# Editing a minibinder against a Nocardia abscessus DUF3558 protein

The starting design is a helical minibinder of 72 residues that lays its first helix across the strands and neighbouring loops of its target, a DUF3558 domain-containing protein from Nocardia abscessus.

Target sequence: MLPLQFPFHPPRPPGAHESGGSPATTTTQAAAGTSAALFDPCTGIPENALTSAGLDPASKQVGVGGVKQPGWEICGWKGADFTLGVFSNTSSVAEFERKPGNVDFQDVTIAGRPGRQFRVDDAAKDQMCDVLFPARQGLLQLTLVNKTAGQNPCDRLSSVGEAIVPALPK

Starting binder sequence: MKKKLDKFDKEFLVQMIRHLWLQIKPNPDKEHDKALKEYYKYLKEFNPDDFDPDTRKNYKKVKREIKEYLKK

Predicted starting complex, target first:
Amino acid sequence: MLPLQFPFHPPRPPGAHESGGSPATTTTQAAAGTSAALFDPCTGIPENALTSAGLDPASKQVGVGGVKQPGWEICGWKGADFTLGVFSNTSSVAEFERKPGNVDFQDVTIAGRPGRQFRVDDAAKDQMCDVLFPARQGLLQLTLVNKTAGQNPCDRLSSVGEAIVPALPK
Amino acid sequence: MKKKLDKFDKEFLVQMIRHLWLQIKPNPDKEHDKALKEYYKYLKEFNPDDFDPDTRKNYKKVKREIKEYLKK
Repeated sequence: MLPLQFPFHPPRPPGAHESGGSPATTTTQAAAGTSAALFDPCTGIPENALTSAGLDPASKQVGVGGVKQPGWEICGWKGADFTLGVFSNTSSVAEFERKPGNVDFQDVTIAGRPGRQFRVDDAAKDQMCDVLFPARQGLLQLTLVNKTAGQNPCDRLSSVGEAIVPALPK
Repeated sequence: MKKKLDKFDKEFLVQMIRHLWLQIKPNPDKEHDKALKEYYKYLKEFNPDDFDPDTRKNYKKVKREIKEYLKK
């Protein structure tokens, strides 16, 4: 799971000083603050990117079920027969790779941006695909869930990502 | 407010809750507890017979695991 495996925190701001990216195993030192704010996908992705991806901007869900989660900025939207979730947090690709239920990792490129695709090994594996993009302020994740069978969720995520990924911060 | 979550909306919410739970379990920070209680309220209100079989399995598992965590 998120690095909260260990000390069980998502890398929530151990203070505004924890800069992302660096190996800040510094437990005692307030990390130097760069931008501590996570990208907010609910405000940072323009409507024309959403409609180009086949998503309905009016379906926006802030957080999960309207509930904010500390240490995460989350938004979701529906298309006609799929959904997209966008998660922004301070974790790392390596932390995701260490979770036993995250499988089938592979490198992908979407809209010219390198990402790390994976699947979740559970009952919905065939409907769902995830991709991770390291970013300056943390980690950005797209999760696509198909409503019905018939289309490969990772192929669809790649197509949807052509419109969405350019709106993501570096 | 009137109507609200249809079958697709409920399945979407189950998948988002499950996805987040997979990332923060088994020992989320205490600050997650408030959000997890709200997720559990949603999960309690859903009828699993309305879900596709795979979503139903995931719903039952995530609901049980969050409930067990919150009992602590």

On helix 1, the binder's Phe8 and Phe12 lie against the target's Thr83, Met16 covers Gly85 and Phe87, and His19 hydrogen-bonds to Asp130. Helix 2 meets the target loop around Val67, while helix 3 touches Ala123.

All structures and binding effects described here are computed, not measured. Each trial edits the incumbent, the best design so far, and is judged against it.

## Trial 1

Glutamine 23, which rests on the target's Trp72 and Phe96 from helix 1, is changed to asparagine. Predicted affinity holds steady, and the edit is dropped. The shorter amide keeps both aromatic contacts and hydrogen-bonds to the target's Asn102. However, the pose shifts and binder Arg18 loses its salt bridge to Asp122, so gains and losses may cancel.

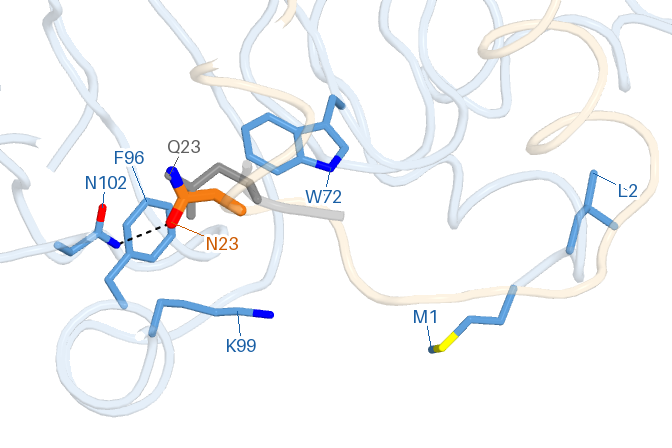
Glutamine 23 to asparagine, with the old side chain gray, the new one orange and target residues, including Trp72, Phe96 and Asn102, blue. In every panel, a dashed line is a polar contact in that particular model; the description keeps to bonds found in a majority of the models.

## Trial 2

The edit is leucine 22 to arginine, at a helix 1 position touching the target's Val120. Computed binding barely moves, so leucine stays. Arginine retains Val120 and hydrogen-bonds to the target's Asn102 and Pro100 backbone, while its own backbone bonds to Lys99. Such bonds may do little more than replace those made with water.

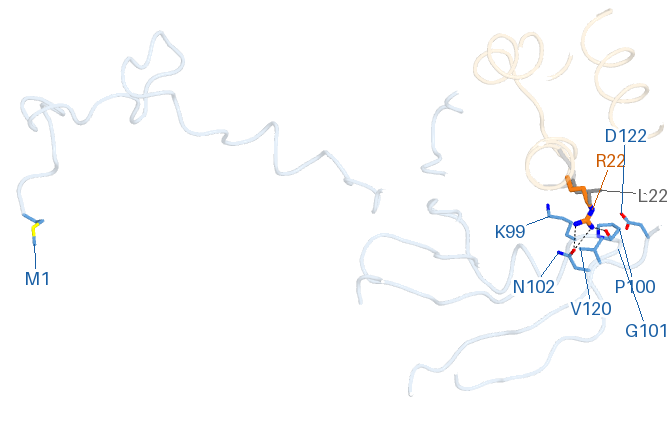
Leucine 22 to arginine, with target Lys99, Pro100, Asn102 and Val120.

## Trial 3

Glutamine 23 to tyrosine is combined with aspartate 29 to tryptophan. The glutamine lies on the target's Trp72 and Phe96, whereas the aspartate, in a binder loop, has no lasting target contact. Predicted affinity decreases, and both edits are discarded. Tyr23 adds contact with the target's Lys99, Trp29 finds no stable partner, and binder Arg18 loses its salt bridge. The tyrosine may be too bulky or the tryptophan may unsettle the loop, but their effects cannot be separated.

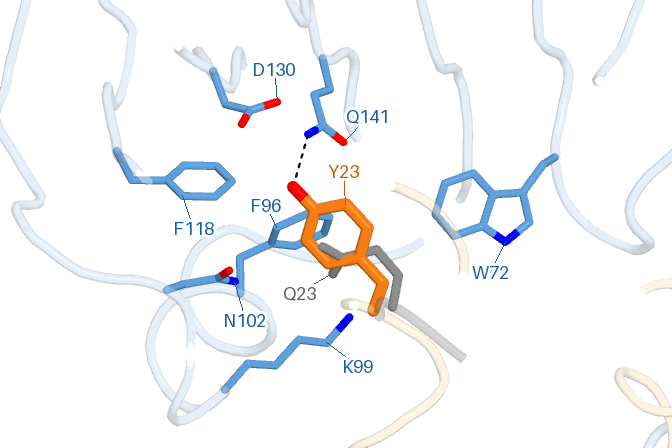
Glutamine 23 to tyrosine, with target Trp72, Phe96 and Lys99.

## Trial 4

On helix 2, tyrosine 42 leans on the target's Gly65 and hydrogen-bonds to its backbone. The edit is to arginine. By the model, the variant is about as likely to bind, and the incumbent stands. Arginine keeps the hydrogen bond without the packing, suggesting that the ring is dispensable here.

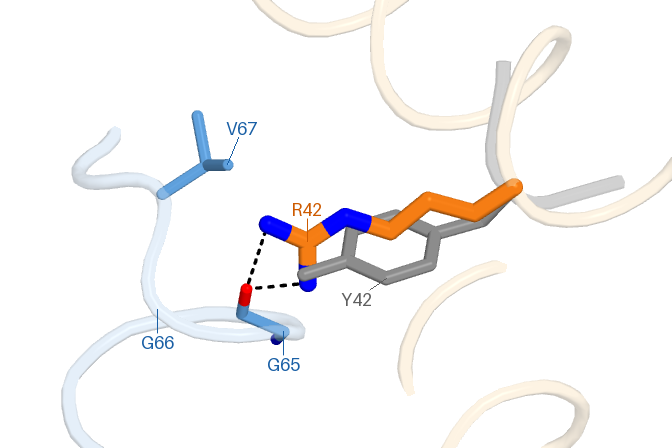
Tyrosine 42 to arginine, with target Gly65, Gly66 and Val67.

## Trial 5

Helix 1 receives phenylalanine 8 to leucine and isoleucine 17 to lysine. Phe8 sits among the target's Lys78, Asp81, Phe82, Thr83 and Lys147, while Ile17 only grazes Val64. Computed binding goes down sharply, and neither edit is kept. No reliable pose emerges, so the new contacts are unknown. Leucine may fit poorly where a flat ring lay, or lysine may disrupt the binder's own hydrophobic packing.

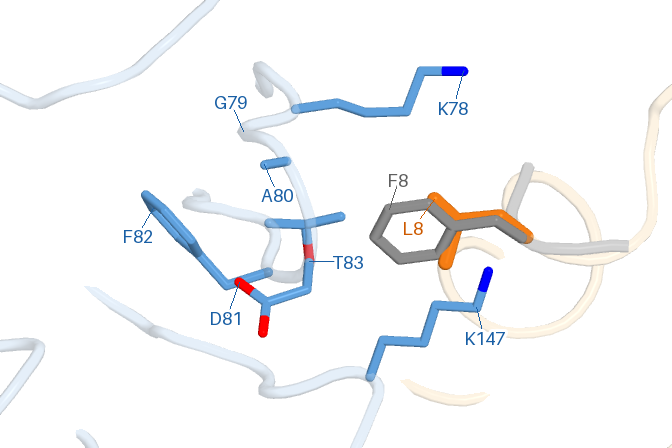
Phenylalanine 8 to leucine, with target Lys78, Asp81, Phe82, Thr83 and Lys147.

## Trial 6

Phenylalanine 12, which covers the target's Gly76, Lys78 and Thr83 from helix 1, becomes histidine. The result is expected to bind about as well and is not adopted. Histidine stays on Thr83 and hydrogen-bonds to it, perhaps compensating for the lost contact with Gly76 and Lys78.

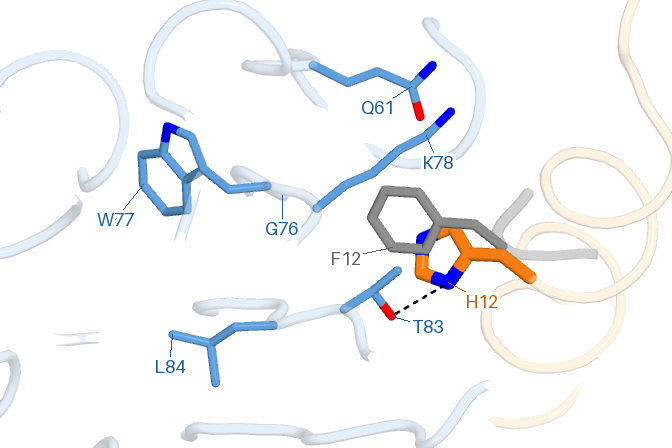
Phenylalanine 12 to histidine, with target Gly76, Lys78 and Thr83.

## Trial 7

This trial changes aspartate 29, a loop residue without a regular target partner, to glutamate. Predicted affinity is essentially unchanged, and aspartate remains. Glutamate makes no persistent contact either, and it preserves the charge, so the target probably encounters much the same surface.

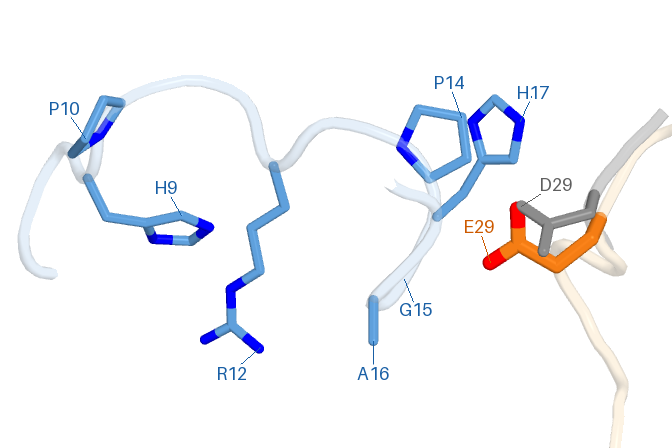
Aspartate 29 to glutamate, with target His9, Pro10, Arg12 and Pro14.

## Trial 8

Leucine 20 in helix 1 contacts the target's Gln69, Trp72 and Ile74, and is changed to isoleucine. Computed binding goes up, making this variant the incumbent. Isoleucine keeps Gln69 and Ile74 but trades Trp72 for Val64. Branching nearer the backbone may suit this largely aliphatic patch. The gain comes even though binder His19 loses its hydrogen bonds to Gln141 and Thr143.

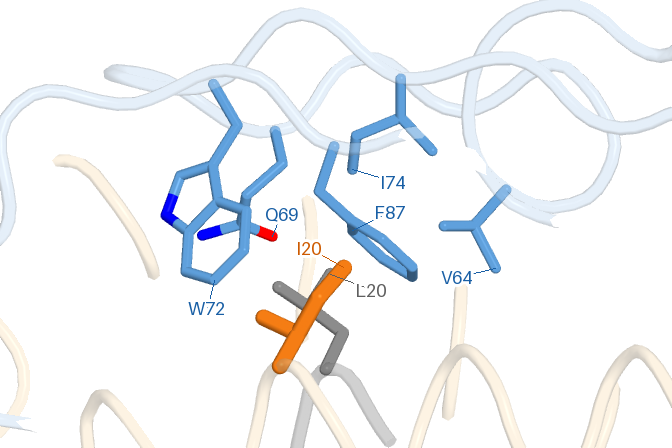
Leucine 20 to isoleucine, with target Val64, Gln69, Trp72 and Ile74.

## Trial 9

The edit is aspartate 52 to asparagine, in the loop before helix 3. The aspartate forms a salt bridge with the target's Lys147 in the starting design but has no consistent contact in the incumbent. The variant is expected to be a stronger binder and is carried forward. Asparagine only brushes the target's Gln127 and Lys147, so contacts do not explain the gain. Removing an unpaired charge near the interface may help.

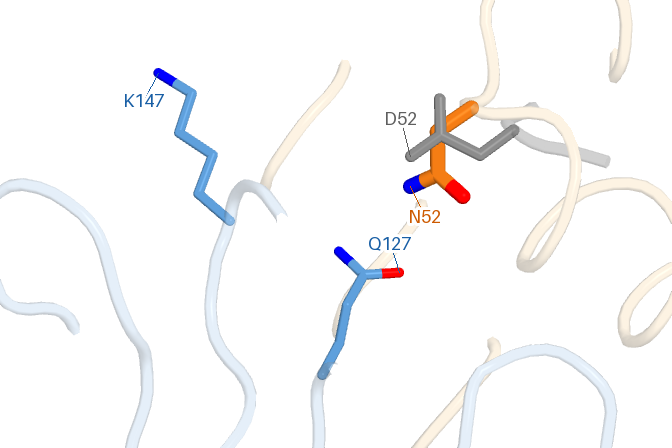
Aspartate 52 to asparagine, with target Gln127 and Lys147.

## Trial 10

Glutamine 15 to tyrosine accompanies aspartate 54 to alanine. Gln15, on helix 1, touches the target's Met128 and Val145, and Asp54, on helix 3, touches Ala123 and Ala124. Predicted affinity increases, and both edits enter the incumbent.

Tyr15 lies against the target's Ala123, Gln127 and Met128 and hydrogen-bonds to Gln127, as binder Glu11 now does too. Ala54 stays on Ala123. Tyrosine offers both a broad face and a hydroxyl, while alanine removes a charge beside nonpolar side chains. Either edit, or both, could account for the gain.

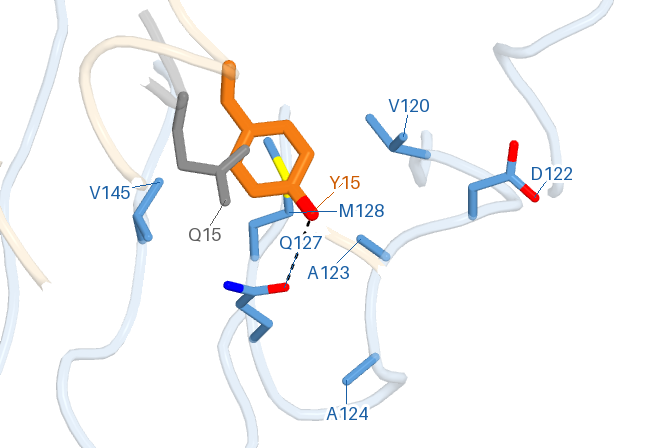
Glutamine 15 to tyrosine, with target Ala123, Gln127, Met128 and Val145.

## Trial 11

Glutamine 23, now hydrogen-bonded to the target's Ser91 as well as touching Trp72 and Phe96, is changed to methionine. Computed binding stays level, so glutamine is retained. Methionine keeps the aromatic neighbours and extends to the target's Glu95 and Lys99. The added packing may simply offset the lost hydrogen bond.

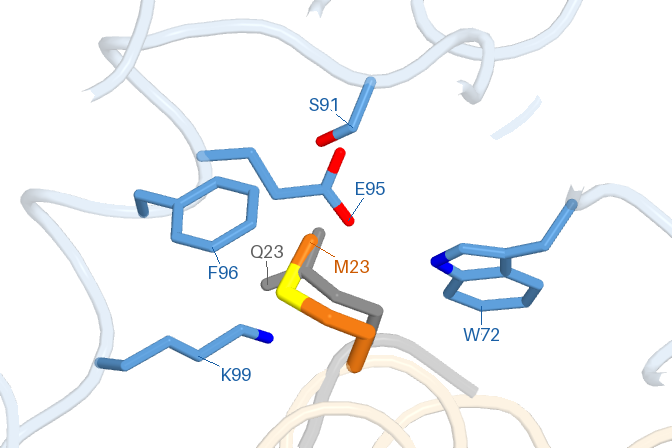
Glutamine 23 to methionine, with target Trp72, Ser91, Glu95, Phe96 and Lys99.

## Trial 12

Methionine 1 to leucine is paired with phenylalanine 8 to histidine. The terminal methionine has no sustained target contact, while Phe8 now meets the target's Phe82, Thr83, Val145, Asn146 and Lys147. By the model, this design is more likely to bind, and it becomes the incumbent.

Leu1 likewise has no settled partner. His8 preserves most of the ring's packing and adds a hydrogen bond to Thr83. A flat, polar ring plausibly suits this mixed surface, although the edit is not tested alone.

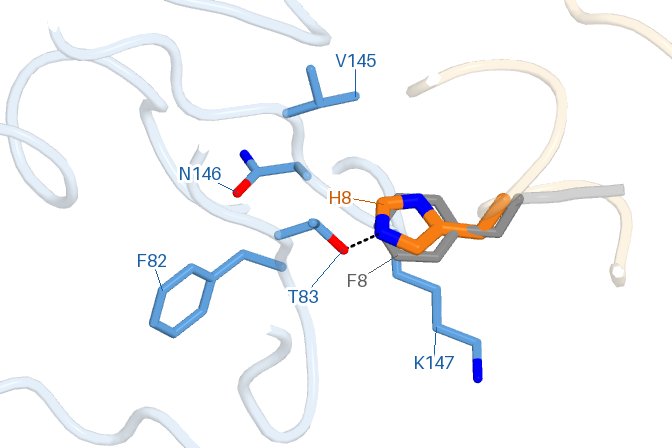
Phenylalanine 8 to histidine, with target Phe82, Thr83, Val145, Asn146 and Lys147.

## Trial 13

Alanine 35 on helix 2, in faint contact with the target loop from Val67 to Pro70, becomes serine. Predicted affinity shows no clear change, and the edit is set aside. The hydroxyl bonds to the target's Gln69, but binder His8 loses its packing against Thr83, which may cancel any benefit.

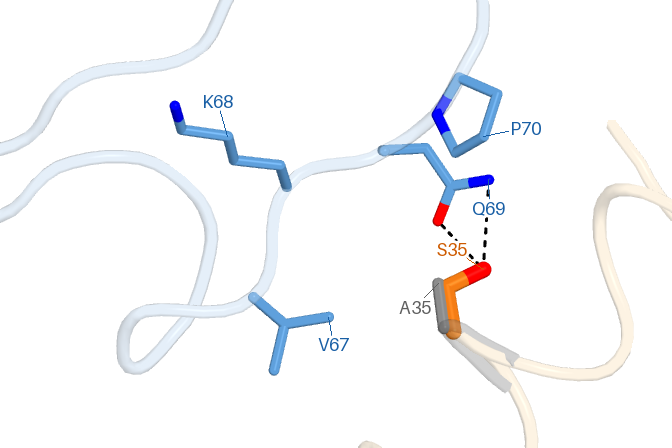
Alanine 35 to serine, with target Val67, Lys68, Gln69 and Pro70.

## Trial 14

Glutamine 23 to glutamate places a charge where the amide contacts the target's Trp72, Phe96 and Ser91. The variant is expected to be a comparable binder, leaving the incumbent in place. Glutamate keeps these contacts and forms a salt bridge with the target's Lys99. It also approaches Glu95, whose repulsion may balance that attraction.

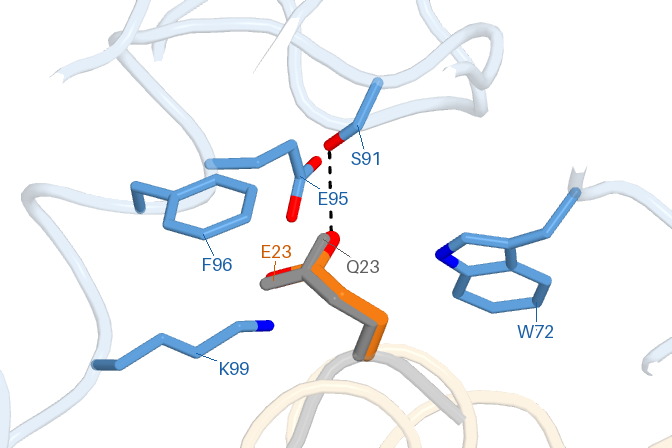
Glutamine 23 to glutamate, with target Trp72, Ser91, Glu95, Phe96 and Lys99.

## Trial 15

Glutamate 11 on helix 1, hydrogen-bonded to the target's Gln127, is shortened to aspartate. Computed binding is much the same, and glutamate stays. Aspartate makes the same bond, so either length appears sufficient.

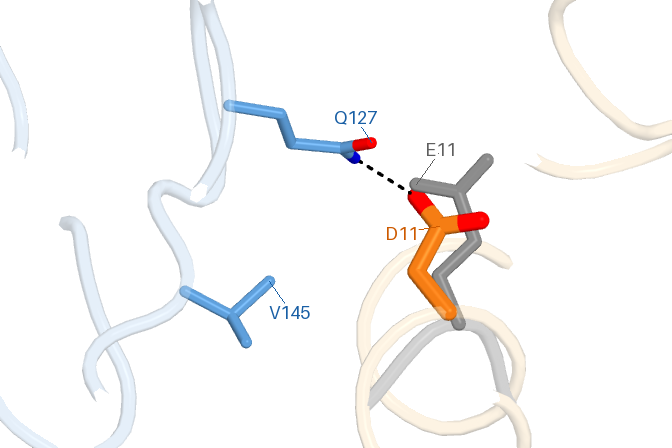
Glutamate 11 to aspartate, with target Gln127 and Val145.

## The final design

The best design is the incumbent from trial 12, which carries Leu1, His8, Tyr15, Ile20, Asn52 and Ala54. Its interface is confidently modelled, and its predicted binding is far stronger than that of the starting design.

Final binder sequence: LKKKLDKHDKEFLVYMIRHIWLQIKPNPDKEHDKALKEYYKYLKEFNPDDFNPATRKNYKKVKREIKEYLKK

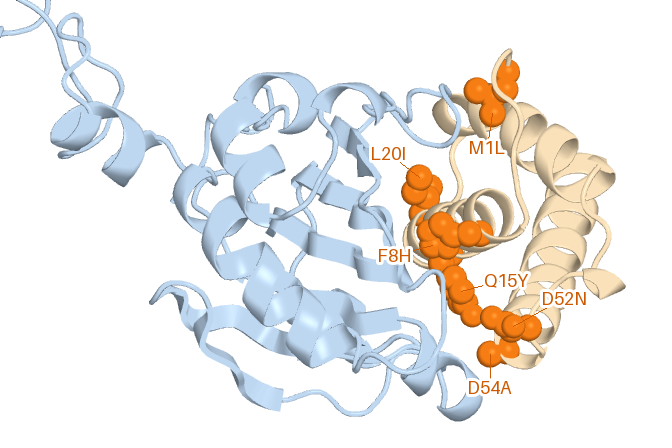
The whole final complex, with the target pale blue, the binder pale orange and side chains that differ from the start as orange spheres.

## What the target wants

The predictions favor an interface carried by helix 1. Near the target's Thr83, they favor flat rings at binder positions 8 and 12, with histidine or phenylalanine workable at either. Further along, Met16 and Ile20 supply hydrophobic cover for the target's Val64 and Phe87, and isoleucine outperforms leucine at 20. Binder Asp9 pairs with Lys78, His19 bonds to Asp130 and Tyr39 bonds to Gln69, although these positions are never varied.

Around the target's Ala123, Gln127 and Met128, the predictions favor tyrosine at binder position 15 together with alanine at 54, and neutral asparagine over aspartate at 52. Position 23 accepts flexible or modestly sized side chains, polar or not, that maintain contact with Trp72 and Phe96.

The combinations to avoid are Leu8 with Lys17 and, less severely, Tyr23 with Trp29. Extra polar contacts from positions 22, 23 or 35 bring no clear predicted gain on their own.